Mutations in an antibody Fv against a Periweissella KH domain-containing protein

The target is a KH domain-containing protein from Periweissella, possibly one domain of it: MNEEALKNLVCTIIKPLITKPNVMTVTLTESAANISCIVSVDSSDLGKLIGYGGTTIHAIRELIFSAHLSAGKKVYIEIEALKK

The starting Fv, with heavy chain (HC) and light chain (LC) each numbered sequentially: VH: EVQLVESGAEVKKPGASVKVSCKASGYELTYSYMHWVRQAPGQRLEWMGWIDSYYGYTKYSQKFQDRVTITRDTSASTAYMELSSLRSEDTAIYYCARDTIRIRLDPSGWLSFILAYWGQGTLVTVSS VL: QSALTQPASVSGSPGQSITISCTGTSSDVGELDFVSWFQQHPGKAPKLMLYDVSNRPSGVSSRFSGSKSGNTASLTISGLQAEDEADYYCSSDPFNGKSVFGGGTKLTVL

Structure prediction before any mutation:
């Protein structure tokens, strides 16, 4: 799975879960062994993406990791609030 | 700037309870995790628990889970840590600490926090 | 798993480099990149110096650097200054947000 496909997957999973999808951004940073996926959302959506006890963000991570497993790199997911 | 201001020092007798407050400014409390960490004299920092300020979900250290209660008041931007059944070994400085607004998952799917902001500490002395 | 191992003390002269180690297990240090370092002066709250092994927060001097090899993370302070004299703690987050701290290292600047 290439970088553009990974970004599209992340967007496809997350956008239906948030109230302000139009300000969401996804940034990928890649090293030899790791991919860091930084998802920036409106602050009002941060708690919704995390979920009670982290349940939502864990499910999101499992979907993304399963889809990217064949690439052989570790995937880190970071959620941050957009600064206003 | 983010600032965390804790309540004043307390002196308690064994068996009593203490409730320490931590008022946050510069960011909304409801969009972060607030941690409580203590440090007994000459001892290491010891994590006690955190509260998810958005949902109010808490997680406690196994050592403290039977005696600690962490709560928050989002309208006052304040978190609270209450420790009951105090003993002399609970004499320590109690810190609140806040993560960044960035939540990170490692490859195994575990949450990780960056404790970037700390309160000034609250000395709790337990003496008979 | 309960604690990370640090030397009780280290010392150095002004201008030298020193390294403080933080040793854990594969499950808290080796397989994770969630190691932070804190500086604590007497009577003060801890200050975050490094996170994610080697990242410096804004306002932290580039004299502070970090690395990890196997189950040991390291904090290196170059160009040692008198103001660096403090206690230094490492931490890791191996249990889903349940931070684990090292025992602390007292740095003395001679």
């Amino acid at each position: 799975m290439n970088e553009e496909a990974l970004k599209n997957l992340v967007c496809t999973i997350i956008k239906p879960l948030i109230t302000k999808p139009n300000v969401m951004t996804v940034t990928l940073t890649e090293s030899a062994a790791n991919i860091s996926c930084i998802v920036s959302v409106d602050s009002s959506d941060l708690g919704k993406l995390i979920g009670y006890g982290g349940t939502t963000i864990h499910a999101i991570r499992e979907l993304i990791f399963s889809a990217h497993l064949s690439a052989g790199k570790k995937v880190y997911i970071e959620i941050e609030a957009l600064k206003k | 700037e983010v600032q965390l201001v804790e309540s004043g020092a307390e002196v308690k007798k064994p068996g009593a309870s203490v409730k320490v407050s931590c008022k946050a400014s510069g960011y909304e409390l409801t969009y972060s995790y607030m941690h409580w960490v203590r440090q007994a004299p000459g001892q290491r920092l010891e994590w006690m628990g955190w509260i998810d300020s958005y949902y109010g979900y808490t997680k406690y250290s196994q050592k403290f889970q039977d005696r600690v209660t962490i709560t928050r008041d989002t309208s006052a931007s304040t978190a609270y840590m209450e420790l009951s059944s105090l003993r002399s070994e609970d004499t320590a400085i109690y810190y609140c600490a806040r993560d960044t607004i960035r939540i990170r998952l490692d490859p195994s799917g575990w949450l990780s926090f960056i404790l970037a902001y700390w309160g000034q500490g609250t000395l709790v002395t337990v003496s008979s | 798993q309960s604690a990370l191992t640090q030397p009780a003390s280290v010392s150095g002269s002004p201008g030298q480099s020193i390294t403080i180690s933080c040793t854990g297990t594969s499950s808290d240090v080796g397989e994770l990149d969630f190691v932070s370092w804190f500086q604590q002066h007497p009577g003060k709250a801890p200050k975050l110096m490094l996170y994610d092994v080697s990242n410096r927060p804004s306002g932290v001097s580039s004299r502070f650097s970090g690395s990890k090899s196997g189950n040991t993370a390291s904090l290196t302070i170059s160009g040692l200054q008198a103001e660096d004299e403090a206690d230094y703690y490492c931490s890791s987050d191996p249990f889903n947000g349940k931070s684990v701290f090292g025992g602390g290292t007292k740095l003395t600047v001679l």

All structures and binding outcomes here come from prediction, and none has been measured.

1. HC T100E with HC P107E gives a better predicted binder and becomes the parent sequence. Both sit in CDR-H3, where position 100 has no steady target contact before or after. HC E107 keeps the proline's backbone hydrogen bond to target R61 but moves from target K74 and Y76 to F65. Neighbouring HC D106 takes over K74 and Y76, forming a salt bridge with the lysine. Removing the proline may let the loop make this charge pair, though neither mutation is tested alone.

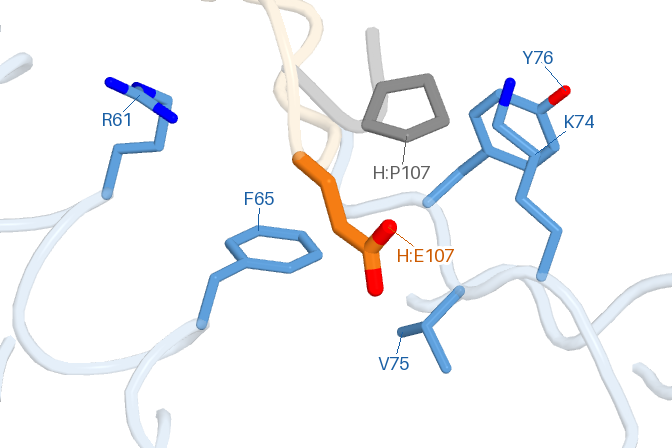
HC P107E near target R61, F65, K74 and Y76, with the old side chain gray, the new one orange and target residues blue. Dashes in these pictures mark polar contacts in a single prediction; some don't hold up in repeat predictions, and the text doesn't count them.

2. HC Y55M with HC Y57N brings a large predicted loss, and the parent sequence stays. In the parent, these CDR-H2 tyrosines cover a target loop, HC Y55 at G51 and Y52, and HC Y57 at Y52 and G53. The variant cannot be placed reliably on the target. Glycines leave backbone exposed, which flat rings probably cover better than methionine or asparagine can.

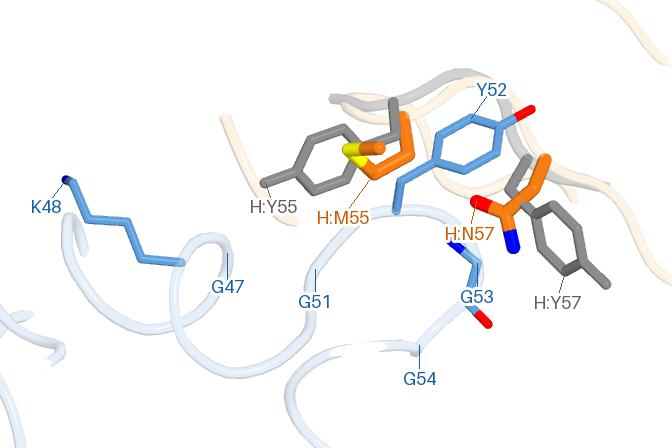
HC Y55M and Y57N laid onto the earlier design's pose, by target G51, Y52 and G53.

3. With HC Y31F, Y33S, D106E and E107D, computed binding goes down sharply, and the mutations are dropped. In the parent's CDR-H1, Y31 rests against target G47 and Y33 grazes target I50. The CDR-H3 swaps preserve charge but change the reach of the residues meeting target K74, Y76, R61 and F65. No dependable complex emerges, so the damage cannot be assigned to either loop.

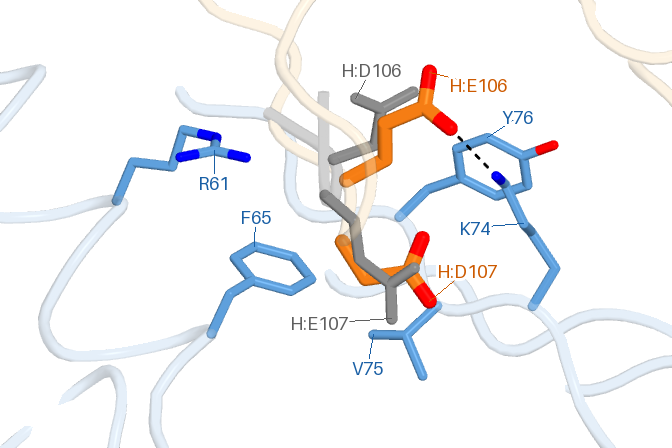
HC D106E and E107D beside target R61, F65, K74 and Y76.

4. HC L105G with HC D106I is predicted to bind far more weakly and is discarded. The parent's HC L105 lies between target helix residues I57 and R61 and strand residue I77, with which it shares a backbone hydrogen bond. Glycine removes that hydrophobic side chain, while isoleucine at 106 cannot form the salt bridge to target K74. The variant's placement is uncertain, but a lost leucine anchor is a plausible cause.

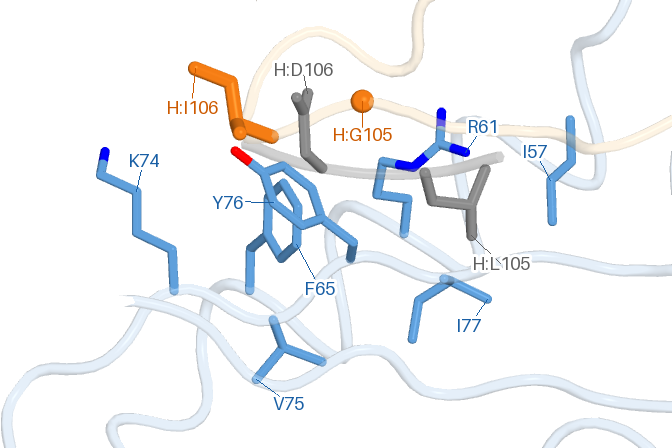
HC L105G and D106I among target I57, R61, K74, Y76 and I77.

5. HC Y54Q, R104I and D106G with LC F34Y yield a predicted gain and form the new parent sequence. HC I104 still touches target E78, without the arginine's salt bridge. HC G106 gives up the bridge to target K74 and only brushes R61, F65, V75 and Y76. In CDR-H2, Q54 comes lightly against target G47, and Y55 regains a hydrogen bond to that residue's backbone. LC Y34 makes no steady contact. No single mutation can be credited, but both salt bridges appear dispensable in this combination.

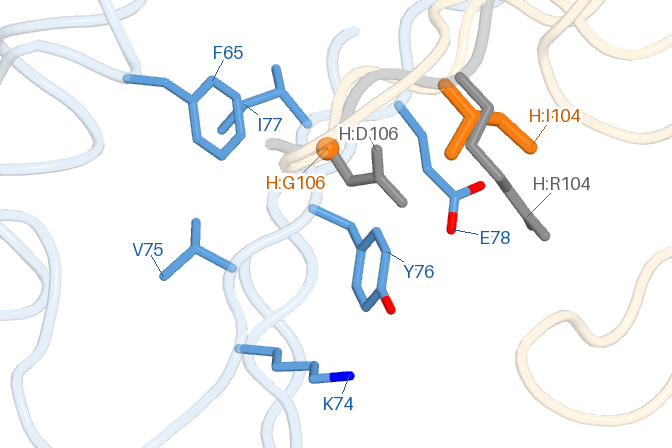
HC D106G and R104I along target K74, V75, Y76, I77 and E78.

6. HC Y27W, E28M, Y31V and L105I make a poorer predicted binder and are not kept. Positions 27 and 28 stay clear of the target. HC I105 preserves the leucine's contacts and adds target F65, whereas HC V31 loses the tyrosine's hold on target G47 and I50. The HC Y55 hydrogen bond and the contact of HC Y57 with target Y52 also disappear. Valine may be too short to support this side of the interface, though the isoleucine could share the blame.

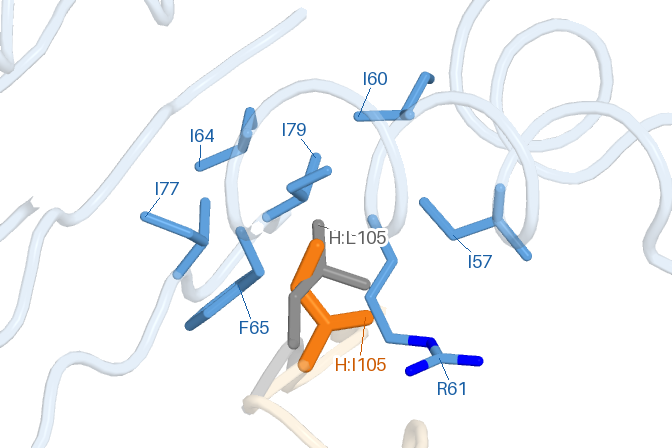
HC L105I among target I57, R61, F65 and I77.

7. HC T30R with HC I103V causes a large predicted loss, leaving the parent sequence in place. HC T30 has no steady contact in the parent, but HC I103 nestles among target I50, I57 and I79 and pairs with the I79 backbone. The variant has no well-defined binding position. Valine may underfill this hydrophobic patch, although the added charge at 30 cannot be excluded as the cause.

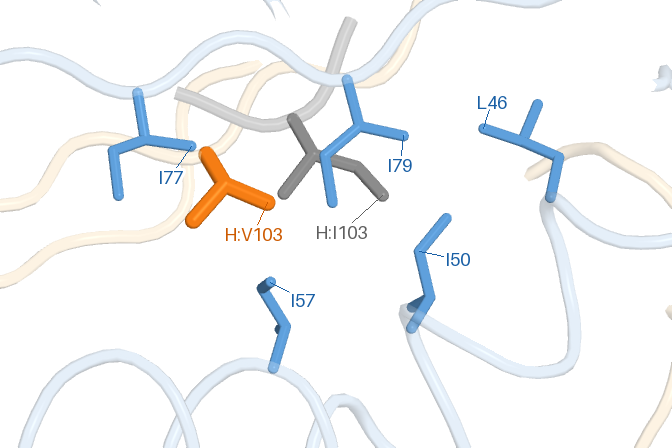
HC I103V facing target L46, I50, I57 and I79.

8. The design with HC T30K, Y55H, E100R and W110R is a far poorer predicted binder and is set aside. It puts positive charge at two positions without steady contacts, 30 and 100, and replaces two aromatic interface residues. In the parent, HC Y55 spans target G47, G51 and Y52, and HC W110 in CDR-H3 covers target I50, G54 and I57. Histidine lacks tyrosine's reach and arginine suits isoleucines poorly, so either might explain why no reliable complex is predicted.

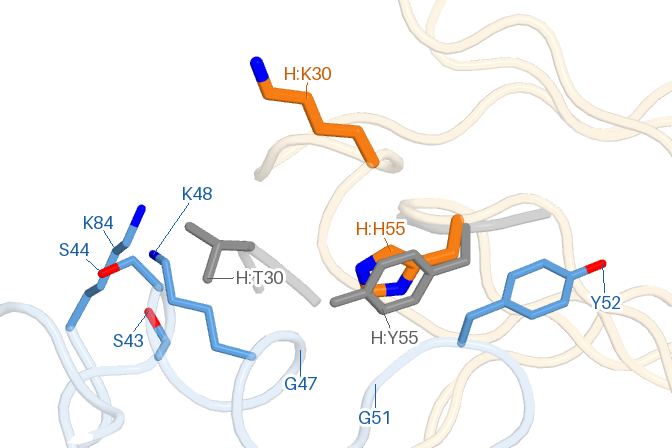
HC Y55H and T30K laid onto the earlier design's pose, near target S43, G47, G51 and Y52.

9. For HC Y27F, Q54S, Y55R and I101L, computed binding goes down steeply, and the parent sequence stands. There, HC Y27 is free of the target, HC Q54 skims target G47 and HC I101 touches target L46. Arginine at 55 removes the ring and phenolic hydroxyl from beside target G47. The model again finds no convincing arrangement. Methionine, histidine and arginine at 55 all accompany large losses, suggesting a need for tyrosine, although each comes with other mutations.

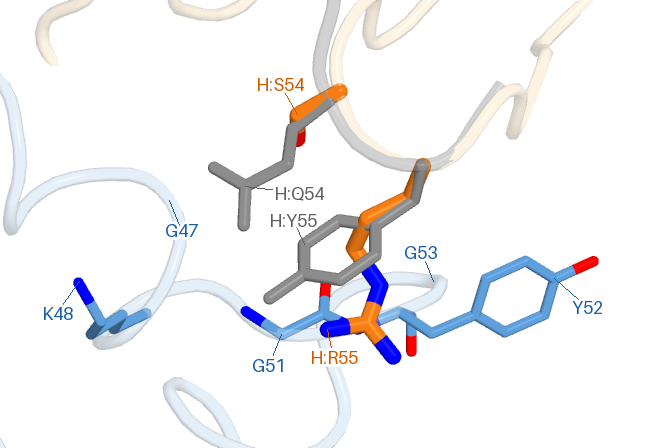
HC Y55R and Q54S laid onto the earlier design's pose, next to target G47, G51 and Y52.

10. HC T30K with HC G106S is predicted to bind more weakly and is not carried forward. HC K30, like the threonine, makes no steady contact. HC S106 meets target Y76 more firmly than glycine does and forms a backbone hydrogen bond to target R61, while HC Y55 loses its packing against target G47. These contacts do not clearly explain the loss.

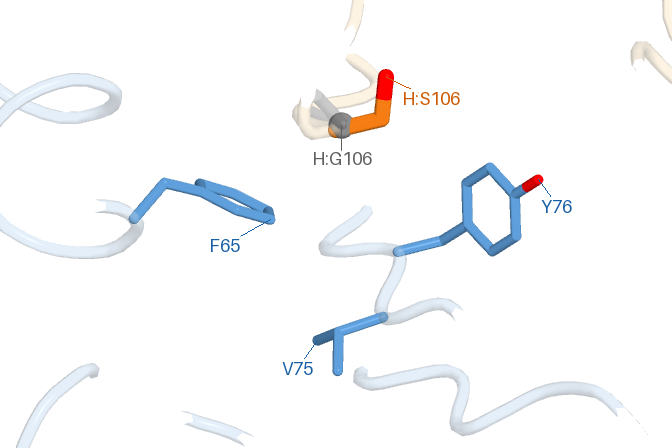
HC G106S beside target F65, V75 and Y76.

11. HC I101V with HC G109V delivers a large predicted gain and becomes the parent sequence. In CDR-H3, V101 loosens the contact with target L46. HC V109, where glycine only grazed target R61, now sits against I57, H58 and R61 on the target helix. HC T30 also reaches target S43, and HC R102 gains a salt bridge to target E78 and contact with E80. A small hydrophobic side chain filling vacant space at 109 is an attractive explanation, but the shorter residue at 101 may also help the loop settle.

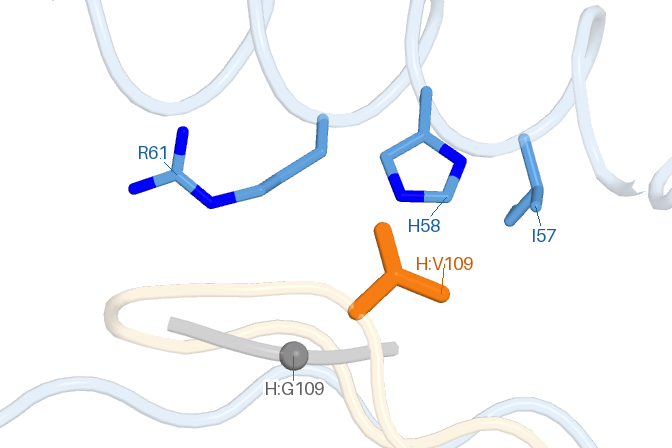
HC G109V against target I57, H58 and R61.

12. HC Y31D with HC S108D gives a poorer predicted binder, so the parent sequence is retained. HC Y31 covers target L46, G47 and I50, while the aspartate only brushes target S43 and S44. HC D108 makes slight contact with target H58 and R61, without a salt bridge. HC Y33 moves against target I50, but the HC T30 contact and HC Y55 hydrogen bond are lost. As with valine at 31, a short side chain seems to leave this hydrophobic surface poorly covered.

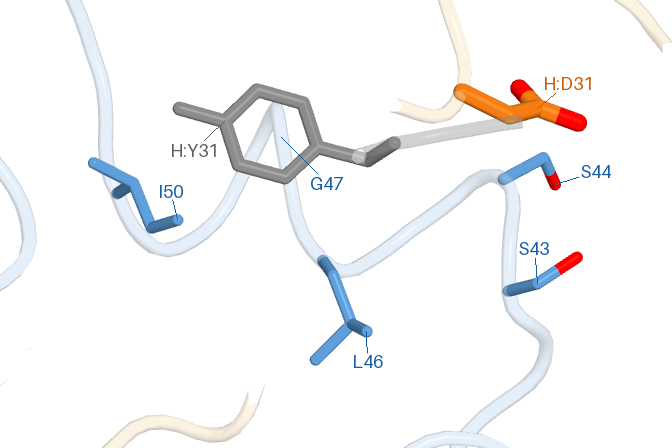
HC Y31D near target S43, S44, L46, G47 and I50.

13. HC Y57S with HC S108V is predicted to bind much more weakly and is dropped. Serine removes the ring lying over target Y52 and G53, and valine adds a branched side chain where HC S108 merely skims target R61. The variant has no trustworthy placement. Together with the earlier asparagine, this suggests that small polar residues serve poorly at 57, though neither is isolated.

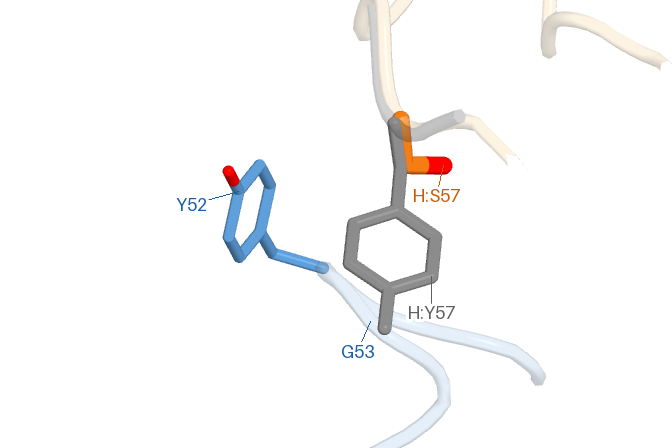
HC Y57S laid onto the earlier design's pose, by target Y52 and G53.

14. LC E31F with LC S99T is predicted to bind more tightly and becomes the parent sequence. In CDR-L1, residue 31 trades a salt bridge with target K74 for aromatic contact with target Y76. HC E107 now pairs with K74, so the lysine keeps an acidic partner. Position 99 in CDR-L3 stays off the target. Adding ring contact while preserving a charge pair probably helps, although an indirect effect of the threonine remains possible.

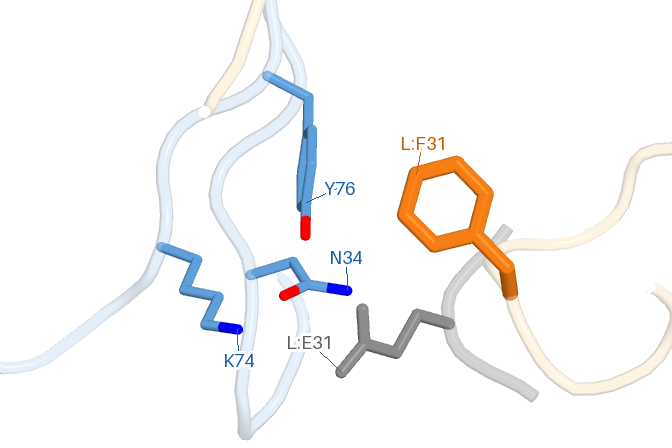
LC E31F beside target N34, K74 and Y76.

15. HC Y57H with HC E100Y leaves predicted binding about the same, and the parent sequence is kept. HC H57 preserves the contacts with target Y52 and G53 and adds a hydrogen bond to the G53 backbone. Position 100 still has no steady contact. Set beside asparagine and serine, histidine suggests that what matters at 57 is an aromatic ring.

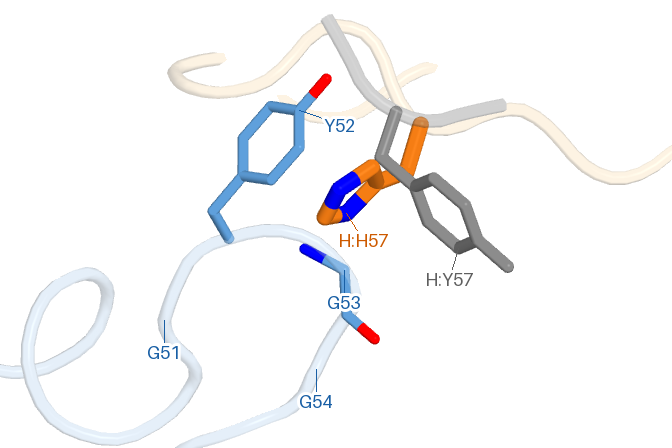
HC Y57H over target G51, Y52, G53 and G54.

16. With HC L105I and G106A, computed binding goes down, and neither mutation is adopted. HC I105 matches the leucine's contacts with target I57, R61, F65 and I77. HC A106 keeps the backbone hydrogen bond to target R61 and adds contact with Y76. However, HC W110 loses target Y76, and the salt bridge from HC E107 to target K74 breaks. Even a methyl group at 106 may shift the loop, but isoleucine at 105 also appears in an earlier predicted loss.

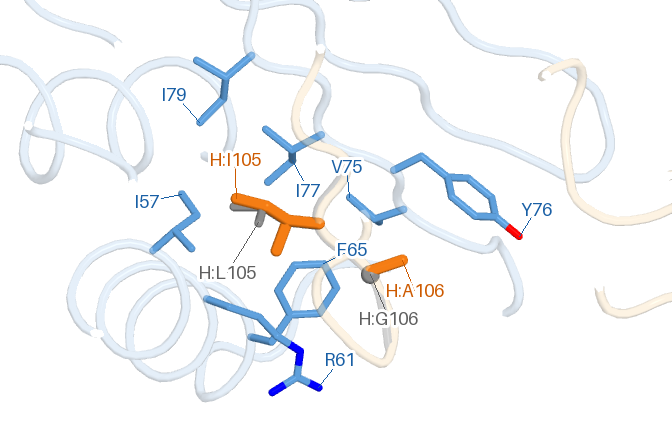
HC L105I and G106A among target I57, R61, F65, Y76 and I77.

Design 14 is the best overall and a far better predicted binder than the start, with a confidently modelled interface. It carries HC Y54Q, T100E, I101V, R104I, D106G, P107E and G109V, and LC E31F, F34Y and S99T.

Its sequence is: VH: EVQLVESGAEVKKPGASVKVSCKASGYELTYSYMHWVRQAPGQRLEWMGWIDSQYGYTKYSQKFQDRVTITRDTSASTAYMELSSLRSEDTAIYYCARDEVRIILGESVWLSFILAYWGQGTLVTVSS VL: QSALTQPASVSGSPGQSITISCTGTSSDVGFLDYVSWFQQHPGKAPKLMLYDVSNRPSGVSSRFSGSKSGNTASLTISGLQAEDEADYYCSSDPFNGKTVFGGGTKLTVL

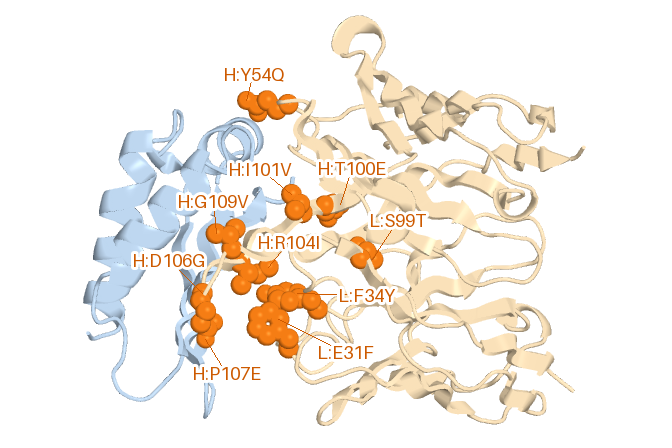
The final complex, with the target pale blue, the binder pale orange and side chains that differ from the start as orange spheres.

The predictions favor a CDR-H3 that pairs its backbone with the target strand at I77 and I79 and sets hydrophobic side chains against the adjoining helices. HC I103 meets target L46, I50, I57 and I79, HC L105 meets I57, R61, F65 and I77, and HC V109 meets I57, H58 and R61. Between them, glycine is favored at HC 106, where it and HC E107 hydrogen bond to target R61 through their backbones.

Around this core, the favored side chains are mostly aromatic: tyrosine at HC 31 and 55 around target G47, tyrosine or histidine at HC 57 over target Y52 and G53, and HC W110 and LC F31 against target Y76. Polar partners complete the interface, with HC E107 at target K74, and HC R102 and LC Y34 at target E78.

The predictions argue against shrinking HC I103 or L105, putting isoleucine at HC 105, replacing HC Y31 or Y55, or using small polar residues at HC 57. Positive charge at HC 30 also appears only in predicted losses. Because every design changes several residues, these preferences are inferences from combinations.